Scientist: The target is a YlbF family regulator from Lachnospiraceae: MDPVALQTEELISAIRSSRDYLRYKKCEEQLRQNPELKKKVDEYRVRNFQLQQTDRDLFDESDEVLREFGSVLKNPLAAEYLDAESSVCRMVQRVVNYINKSVAVDIPEMEKPGH

The starting nanobody, numbered sequentially along its chain, is: QVQLQESGGGLVQAGGSLTLSCAVSGLTSLIKAHGWFRQAPGKEREFVAAIYTGDDETYYTDSVKGRFTISRDNAKNTVFLQMNSLKPEDTAVYYCAAIVNGLWFDPTKRKQYSYWGQGTQVTVSS

Structure prediction before any mutation:
Amino acid sequence: MDPVALQTEELISAIRSSRDYLRYKKCEEQLRQNPELKKKVDEYRVRNFQLQQTDRDLFDESDEVLREFGSVLKNPLAAEYLDAESSVCRMVQRVVNYINKSVAVDIPEMEKPGH
Amino acid sequence: QVQLQESGGGLVQAGGSLTLSCAVSGLTSLIKAHGWFRQAPGKEREFVAAIYTGDDETYYTDSVKGRFTISRDNAKNTVFLQMNSLKPEDTAVYYCAAIVNGLWFDPTKRKQYSYWGQGTQVTVSS
Repeated sequence: MDPVALQTEELISAIRSSRDYLRYKKCEEQLRQNPELKKKVDEYRVRNFQLQQTDRDLFDESDEVLREFGSVLKNPLAAEYLDAESSVCRMVQRVVNYINKSVAVDIPEMEKPGH
Repeated sequence: QVQLQESGGGLVQAGGSLTLSCAVSGLTSLIKAHGWFRQAPGKEREFVAAIYTGDDETYYTDSVKGRFTISRDNAKNTVFLQMNSLKPEDTAVYYCAAIVNGLWFDPTKRKQYSYWGQGTQVTVSS
């Protein structure tokens, strides 16, 4: 029995029981029950992901996305879902950052993870 | 759309203090982080400070740590940069910026920021 694996399962359980995660799952379920809105929200999320992958300045393209999806982004369920998604991602990022800082492995010339 | 407007710049003597403000309007609920950048003549725009909107965690470039503080007033949609112990090398145009895209981003990187203010001049005389 690997003790690291056991403690990782406890951490995952804590994340899945957190207020942020439960809010995200509730919003996800509510959005699932509105397939037309869900489709538009997912289109926005894909557009944002594609913009984030470019190496150029994004201000014109980001403004176009916000104009195109303005009514979707003002929808209360969509807004709550997107906020909840961000909160969960931020929580996970903080956990990962804390692990990296606390269990430092000497990594010469820091290669970029996840190309 | 998101709009950012800086204010509070000016001329100050070395060792002095100055507070910059950034008024934020538009789709502010979509903003993931706020940042301050600065550009001295002949130099590239460089990172100064950033704050996450969800947890208020802050980041600073090394040359300003302990002297500058970024903060927010959520009720007024305003971001602040308190600048203390100012040095002539702090002279620059200061820009407020916002990140609205992405779930995994580095708030110290200029290219992560989609929206920018017009800038406010800070001049520190010796």

Colleague: All structures and binding outcomes here come from computation, not from measurement.

Scientist: What happens if we make E57D in the binder's CDR2 and Q112Y in its CDR3?

Colleague: Predicted binding is about the same, so the starting design remains the baseline. The binder's E57 forms salt bridges with the target's R90 and R94. Aspartate has the same charge but a shorter reach, and keeps only R90. Position 112 stays peripheral, with glutamine brushing the target's Q52 and tyrosine brushing its L58.

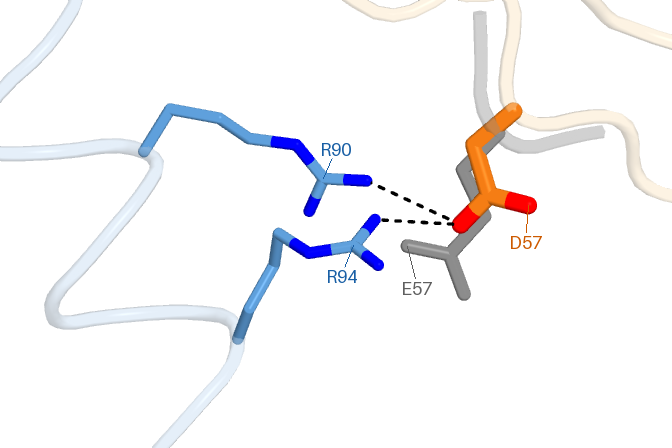
E57D beside the target's R90 and R94, with the old side chain gray, the new one orange and target residues blue. Dashes in these pictures mark polar contacts in a single prediction; the text follows the consensus of the predictions, so the two can differ.

Scientist: And L103I, in CDR3?

Colleague: That edit is computed to be neutral and is not kept. Leucine lies against the target's E85 and C89. Isoleucine retains E85, while the binder's neighboring W104 picks up C89, which may make up the difference.

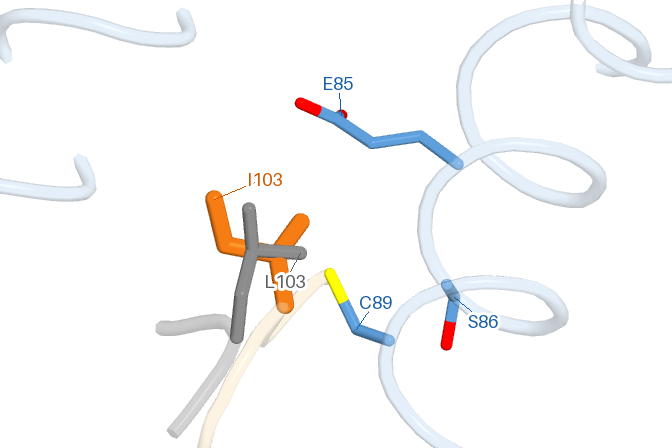
L103I with the target's E85, S86 and C89.

Scientist: Suppose we combine E57R with L103F.

Colleague: The pair is predicted to destabilize the complex, and the baseline stands. No reliable binding arrangement emerges, so the new contacts are unknown. Arginine would put a positive charge where glutamate pairs with the target's R90 and R94, and phenylalanine would add bulk near its E85 and C89. Either could be responsible.

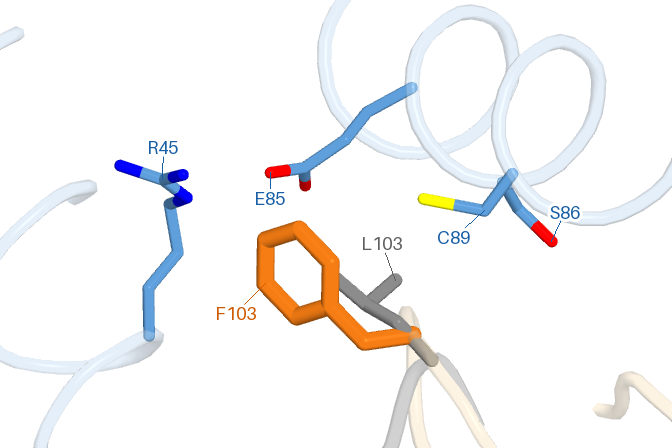
L103F with the target's R45, E85, S86 and C89.

Scientist: What does S114T do in CDR3?

Colleague: It leaves predicted binding essentially unchanged, so serine stays. Serine hydrogen bonds to the target's S62, whereas threonine, with its extra methyl group, simply rests against it. That hydrogen bond appears to be replaceable.

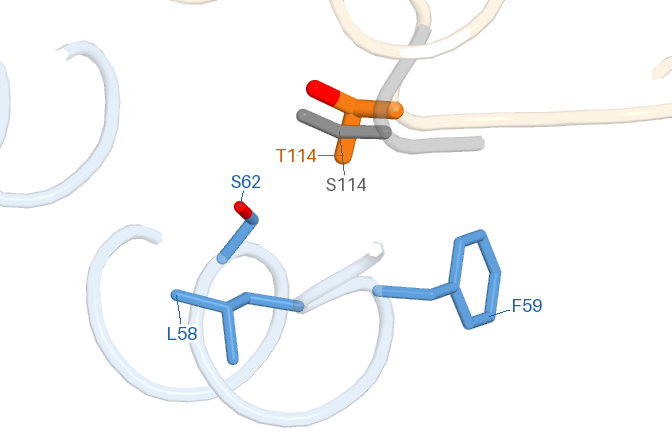
S114T with the target's L58, F59 and S62.

Scientist: How about D55R, in CDR2?

Colleague: Predicted binding is weaker, and the edit is dropped. The binder's D55 forms salt bridges with the target's R90 and R94, and with arginine there the complex cannot be placed with confidence. As this is a lone edit, a reasonable inference is that the target's positive patch repels another positive charge.

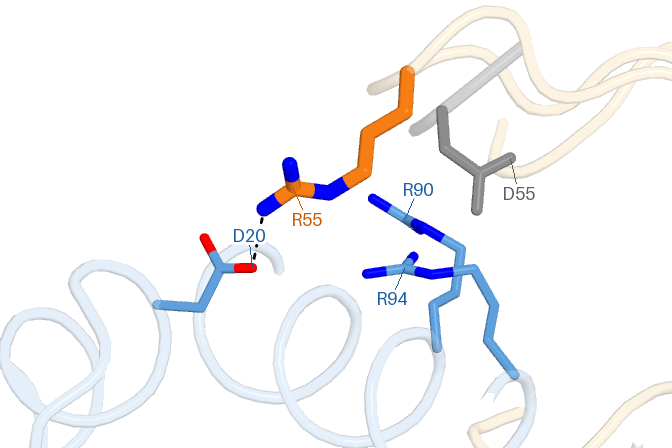
D55R with the target's D20, R90 and R94.

Scientist: What comes of G102Q and W104Q together in CDR3?

Colleague: The computed effect is about neutral, and neither is carried forward. Glycine only grazes the target's Q52, while Q102 sits against it. Tryptophan covers the target's V92 and Q93, but Q104 makes only glancing contact with Q52, C89 and Q93. The binder shifts, bringing its L103 against the target's S86. Gains and losses may be cancelling.

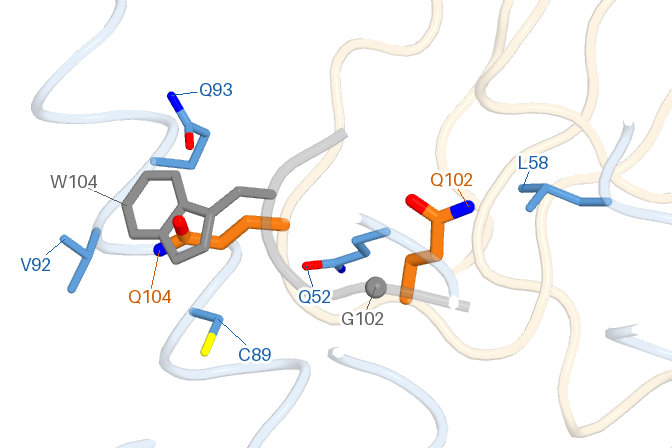
G102Q and W104Q with the target's Q52, L58, C89, V92 and Q93.

Scientist: And G102L with L103V?

Colleague: This step is computed to be favorable and becomes the baseline. Leucine supplies a nonpolar side chain where glycine has none, meeting the target's L51 and Q52. The smaller V103 keeps the target's C89 and gives up E85.

The binder also repositions. Its N101 hydrogen bonds to the backbone of the target's S62 and its S114 meets L58, while its L27 and K32 leave the target's K74 and S86. Burying the new leucine may help, but the edits share the credit.

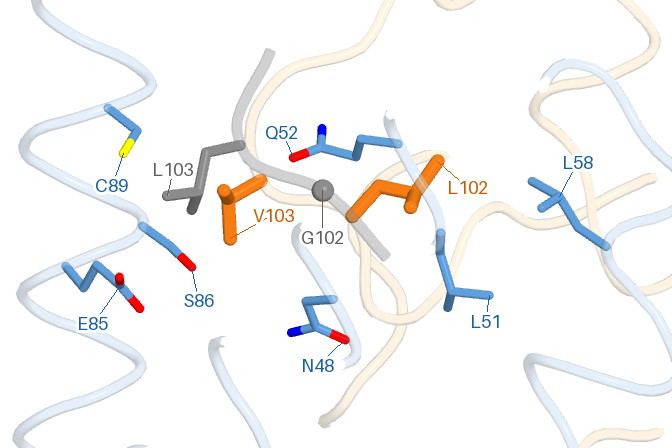
G102L and L103V with the target's N48, L51, Q52, L58, E85, S86 and C89.

Scientist: From there, what about G54T in CDR2, with N101K and W104F in CDR3?

Colleague: Predicted binding is stronger, and all three edits enter the baseline. Threonine reaches the target's S86, where glycine has no consistent partner. N101 hydrogen bonds to the target's Y44, N48 and S62 and touches L51 and L66. Lysine instead lies against L51 and L58, presumably using its hydrocarbon stem. Replacing W104 gives up the target's V92, Q93 and V96 and a backbone hydrogen bond to Q52, and phenylalanine meets F49.

The binder shifts again. Its Q1 reaches the target's R67, its K32 returns to S86, and its V100 backbone bonds to N48. Its L102 leaves Q52 and now sits among the target's Y44, R45, N48 and L82. With so much moving, no single edit can be credited.

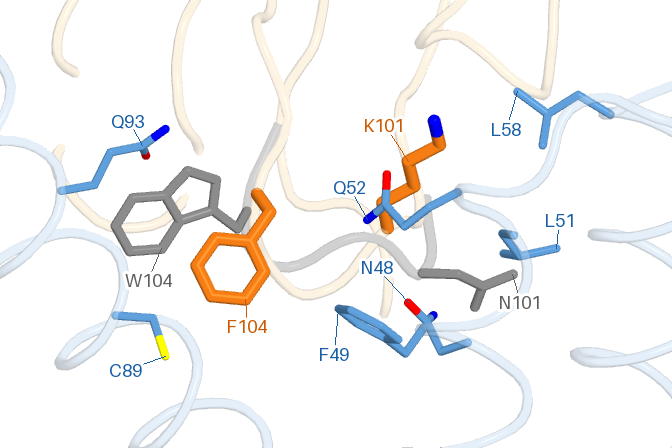
N101K and W104F with the target's N48, F49, L51, Q52, L58, C89 and Q93.

Scientist: How do V100S and L102F fare in CDR3?

Colleague: They are predicted to destabilize the complex severely, so we keep the baseline. The binder's V100 rests on the target's L66, and its L102 fits against helical residues while bonding through its backbone to N48 and S86. The variant has no dependable placement. Serine would remove nonpolar surface and phenylalanine might crowd the leucine's site, but this step cannot separate those effects.

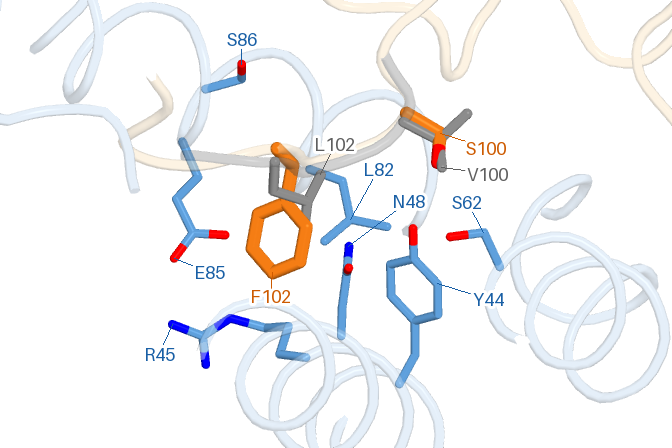
V100S and L102F with the target's Y44, R45, N48, S62, L82, E85 and S86.

Scientist: What if we make Y52S in CDR2 and F105Q in CDR3?

Colleague: Predicted binding is much weaker, and both edits are discarded. The binder's Y52 lies against the target's R90, and serine lacks the ring that suits such contact with arginine. F105 has no persistent target contact, though it could support the loop's shape. The variant's position is too uncertain to show which loss matters.

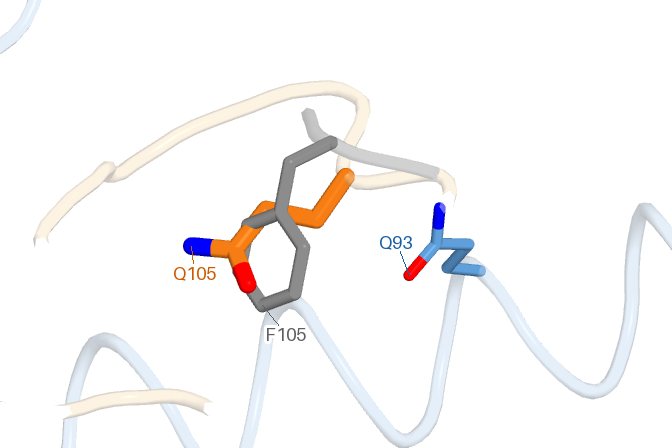
F105Q near the target's Q93, with the variant laid onto the baseline's pose.

Scientist: What is the result of T54E with K101L?

Colleague: The combination is computed to be unfavorable and is set aside. Glutamate trades threonine's contact with the target's S86 for S87 and R90, hydrogen bonding to S87, but it comes close to the target's negatively charged D20. Leucine keeps the target's L51, loses L58, and adds Y44, S62, V65, L66 and a backbone bond to N48.

As the binder moves, its F104 gains the target's C89, but its Q1 loses D63 and R67 and its L30 loses L66. Charge repulsion or that displacement could outweigh the added packing.

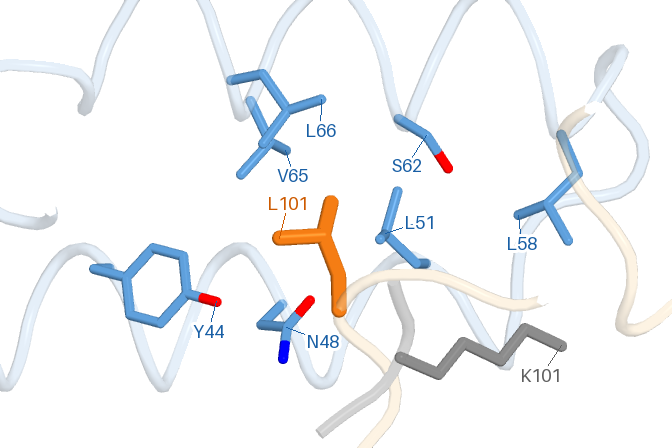
K101L with the target's Y44, N48, L51, L58, S62, V65 and L66.

Scientist: And E57D paired with K101N?

Colleague: Here predicted binding is weaker, so the baseline holds. Aspartate again keeps the target's R90 and loses R94. Asparagine hydrogen bonds to the target's Y44 and, through its backbone, to N48, but abandons L51 and L58. The binder shifts, its L102 regaining the target's Q52 while its L30 loses L66 and its V100 loses N48. E57D was tolerated earlier, which casts suspicion on K101N, though that was in a different design and alongside another edit.

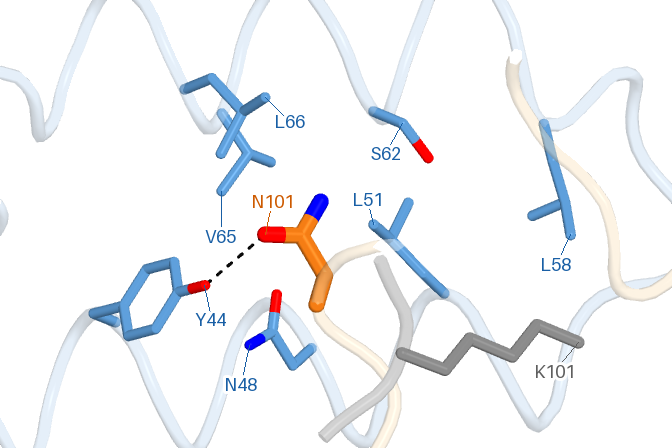
K101N with the target's Y44, N48, L51, L58, S62, V65 and L66.

Scientist: Take T54G together with L102Y.

Colleague: That step is computed to be strongly unfavorable, and it is not adopted. Glycine loses threonine's contact with the target's S86. Tyrosine stays in the leucine's site and hydrogen bonds to the target's R45 and E85, while the binder's K32 gains a salt bridge to the target's D83. However, the backbone bonds from the binder's positions 100 and 102 to the target's N48 disappear, and its K101 leaves L51. The larger ring may unseat the loop, though the contacts do not clearly explain so large a drop.

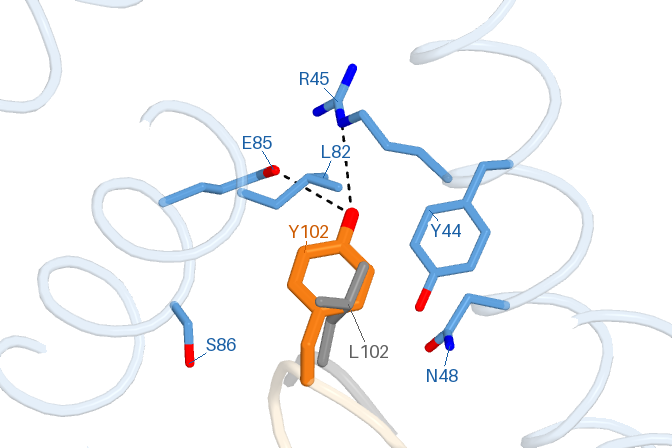
L102Y with the target's Y44, R45, N48, L82, E85 and S86.

Scientist: What does L30F do, in CDR1?

Colleague: It is predicted to stabilize the complex and joins the baseline. Leucine touches the target's L66 and L73. Phenylalanine keeps those and extends to Y44, G70 and V72. The ring probably fills this largely nonpolar patch better, with room left by the target's glycine. Elsewhere, the binder's Y52 gains a hydrogen bond to the target's Q93, its E57 lies against R94, and its F104 meets C89.

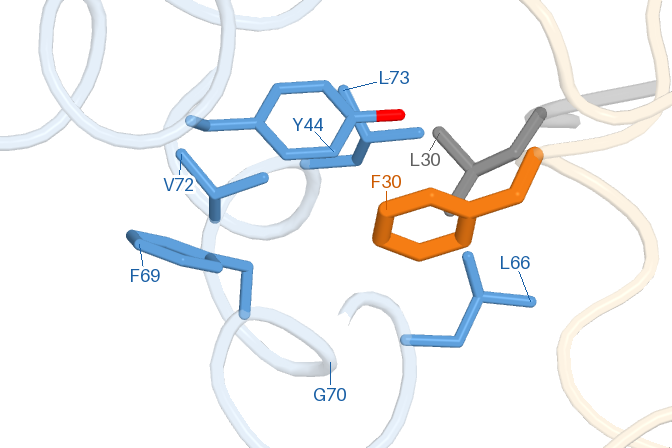
L30F with the target's Y44, L66, F69, G70, V72 and L73.

Scientist: And L102F on its own?

Colleague: Predicted binding is far weaker, so leucine stays. L102 nestles against the target's Y44, R45 and N48, with backbone bonds to N48 and S86, whereas the phenylalanine variant yields no trustworthy arrangement. This isolates the edit. Together with the tyrosine result, it suggests that an aromatic ring fits this site poorly.

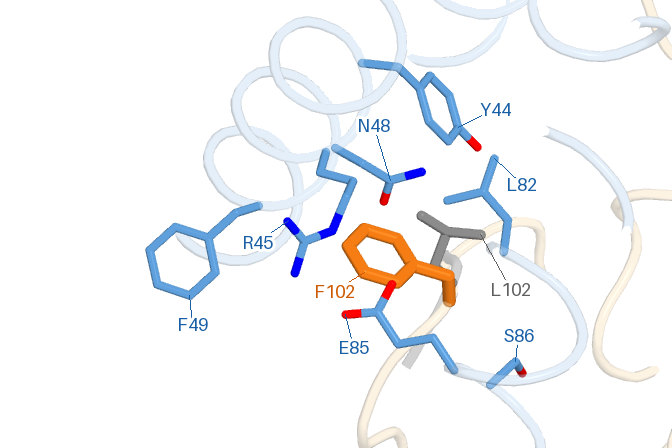
L102F with the target's Y44, R45, N48, F49, L82, E85 and S86.

Scientist: What about F30I in CDR1 with Y115N in CDR3?

Colleague: A large destabilization of the complex is predicted, and the baseline is retained. Isoleucine reaches only the target's L66 and L73, giving up Y44, G70 and V72. The binder's Y115 covers the target's F59, D63 and L66 and hydrogen bonds to D63, but asparagine keeps only F59. Scattered gains, such as the binder's L27 meeting the target's L73, apparently do not offset the loss of the rings, whose separate shares are unknown.

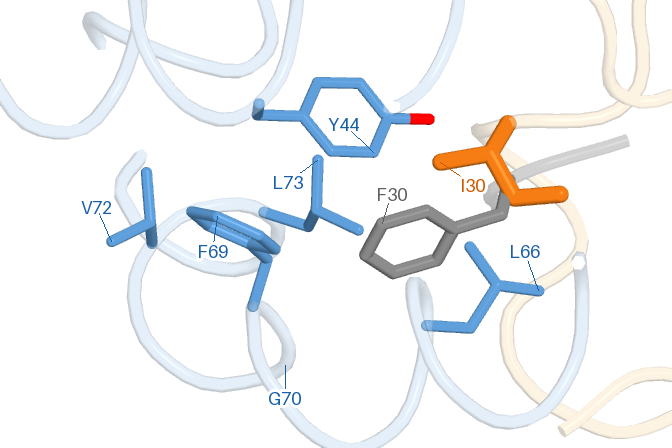
F30I with the target's Y44, L66, F69, G70, V72 and L73.

Scientist: How does Y59L in CDR2 go with L102D and S114T in CDR3?

Colleague: The set is computed to be highly unfavorable, and none of it is kept. The complex cannot be modelled reliably. Leucine lacks the hydroxyl with which the binder's Y59 can hydrogen bond to the target's R90, and aspartate would put a charge into L102's close-packed site. S114T alters the residue bonded to the target's S62, but was neutral alone in the starting design, so the other edits are likelier causes.

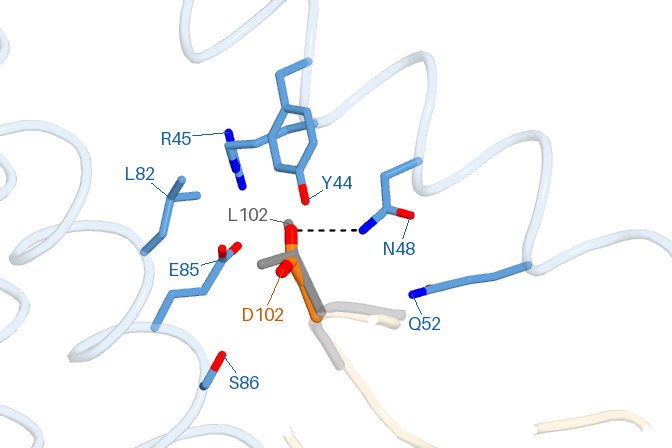
L102D with the target's Y44, R45, N48, Q52, L82, E85 and S86.

Scientist: And D56G in CDR2 with Q112N in CDR3?

Colleague: Predicted binding hardly changes, and the baseline stays. Neither aspartate nor glycine at 56 engages the target consistently, and both amides at 112 only skim the target's L58. These side chains seem to contribute little.

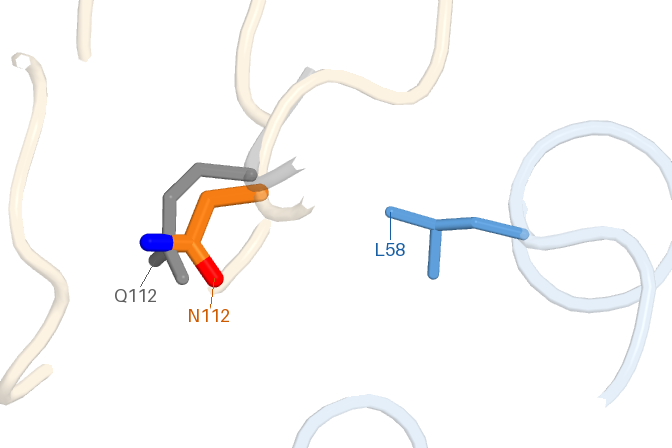
Q112N with the target's L58.

Scientist: Which design is best overall?

Colleague: It is the one carrying L30F, G54T, N101K, G102L, L103V and W104F. Its predicted binding is far stronger than the starting design's, and its interface is modelled with confidence: QVQLQESGGGLVQAGGSLTLSCAVSGLTSFIKAHGWFRQAPGKEREFVAAIYTTDDETYYTDSVKGRFTISRDNAKNTVFLQMNSLKPEDTAVYYCAAIVKLVFFDPTKRKQYSYWGQGTQVTVSS

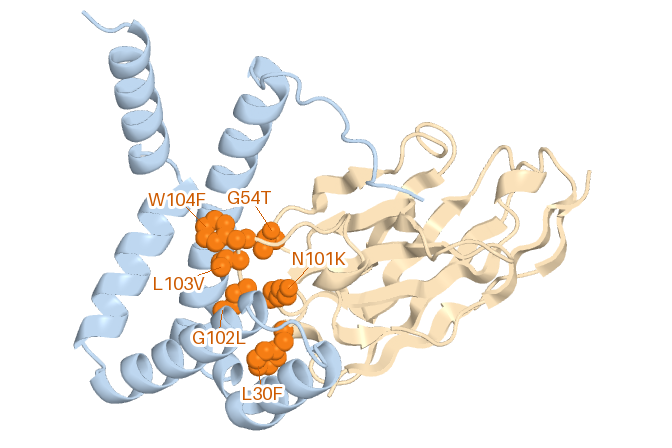
The whole final complex, with the target pale blue, the binder pale orange and side chains that differ from the start as orange spheres.

Scientist: So what does this target want from a binder?

Colleague: The predictions favor phenylalanine at binder position 30, against the target's patch around L66 and L73, and leucine at 102, beside its Y44, R45 and N48. They also favor acidic residues at 55 and 57, facing its R90 and R94, although the evidence for 57 comes from paired edits.

Other preferences rest on combined edits too. In CDR2, these are tyrosines at 52 and 59 by the target's R90, and threonine at 54 by its S86. In CDR3, they are valine at 100 on the target's L66, lysine at 101 along its L51 and L58, valine at 103 and phenylalanine at 104 by its C89, and tyrosine at 115 over its F59, D63 and L66. Binder positions 56 and 112 look permissive.

The predictions argue most directly against arginine at 55 and phenylalanine at 102. More tentatively, they disfavor tyrosine or aspartate at 102, glutamate at 54 near the target's D20, and smaller replacements for the rings at the interface. Extra contacts alone are not enough, and the favored designs keep the CDR3 backbone hydrogen bonded to the target's N48.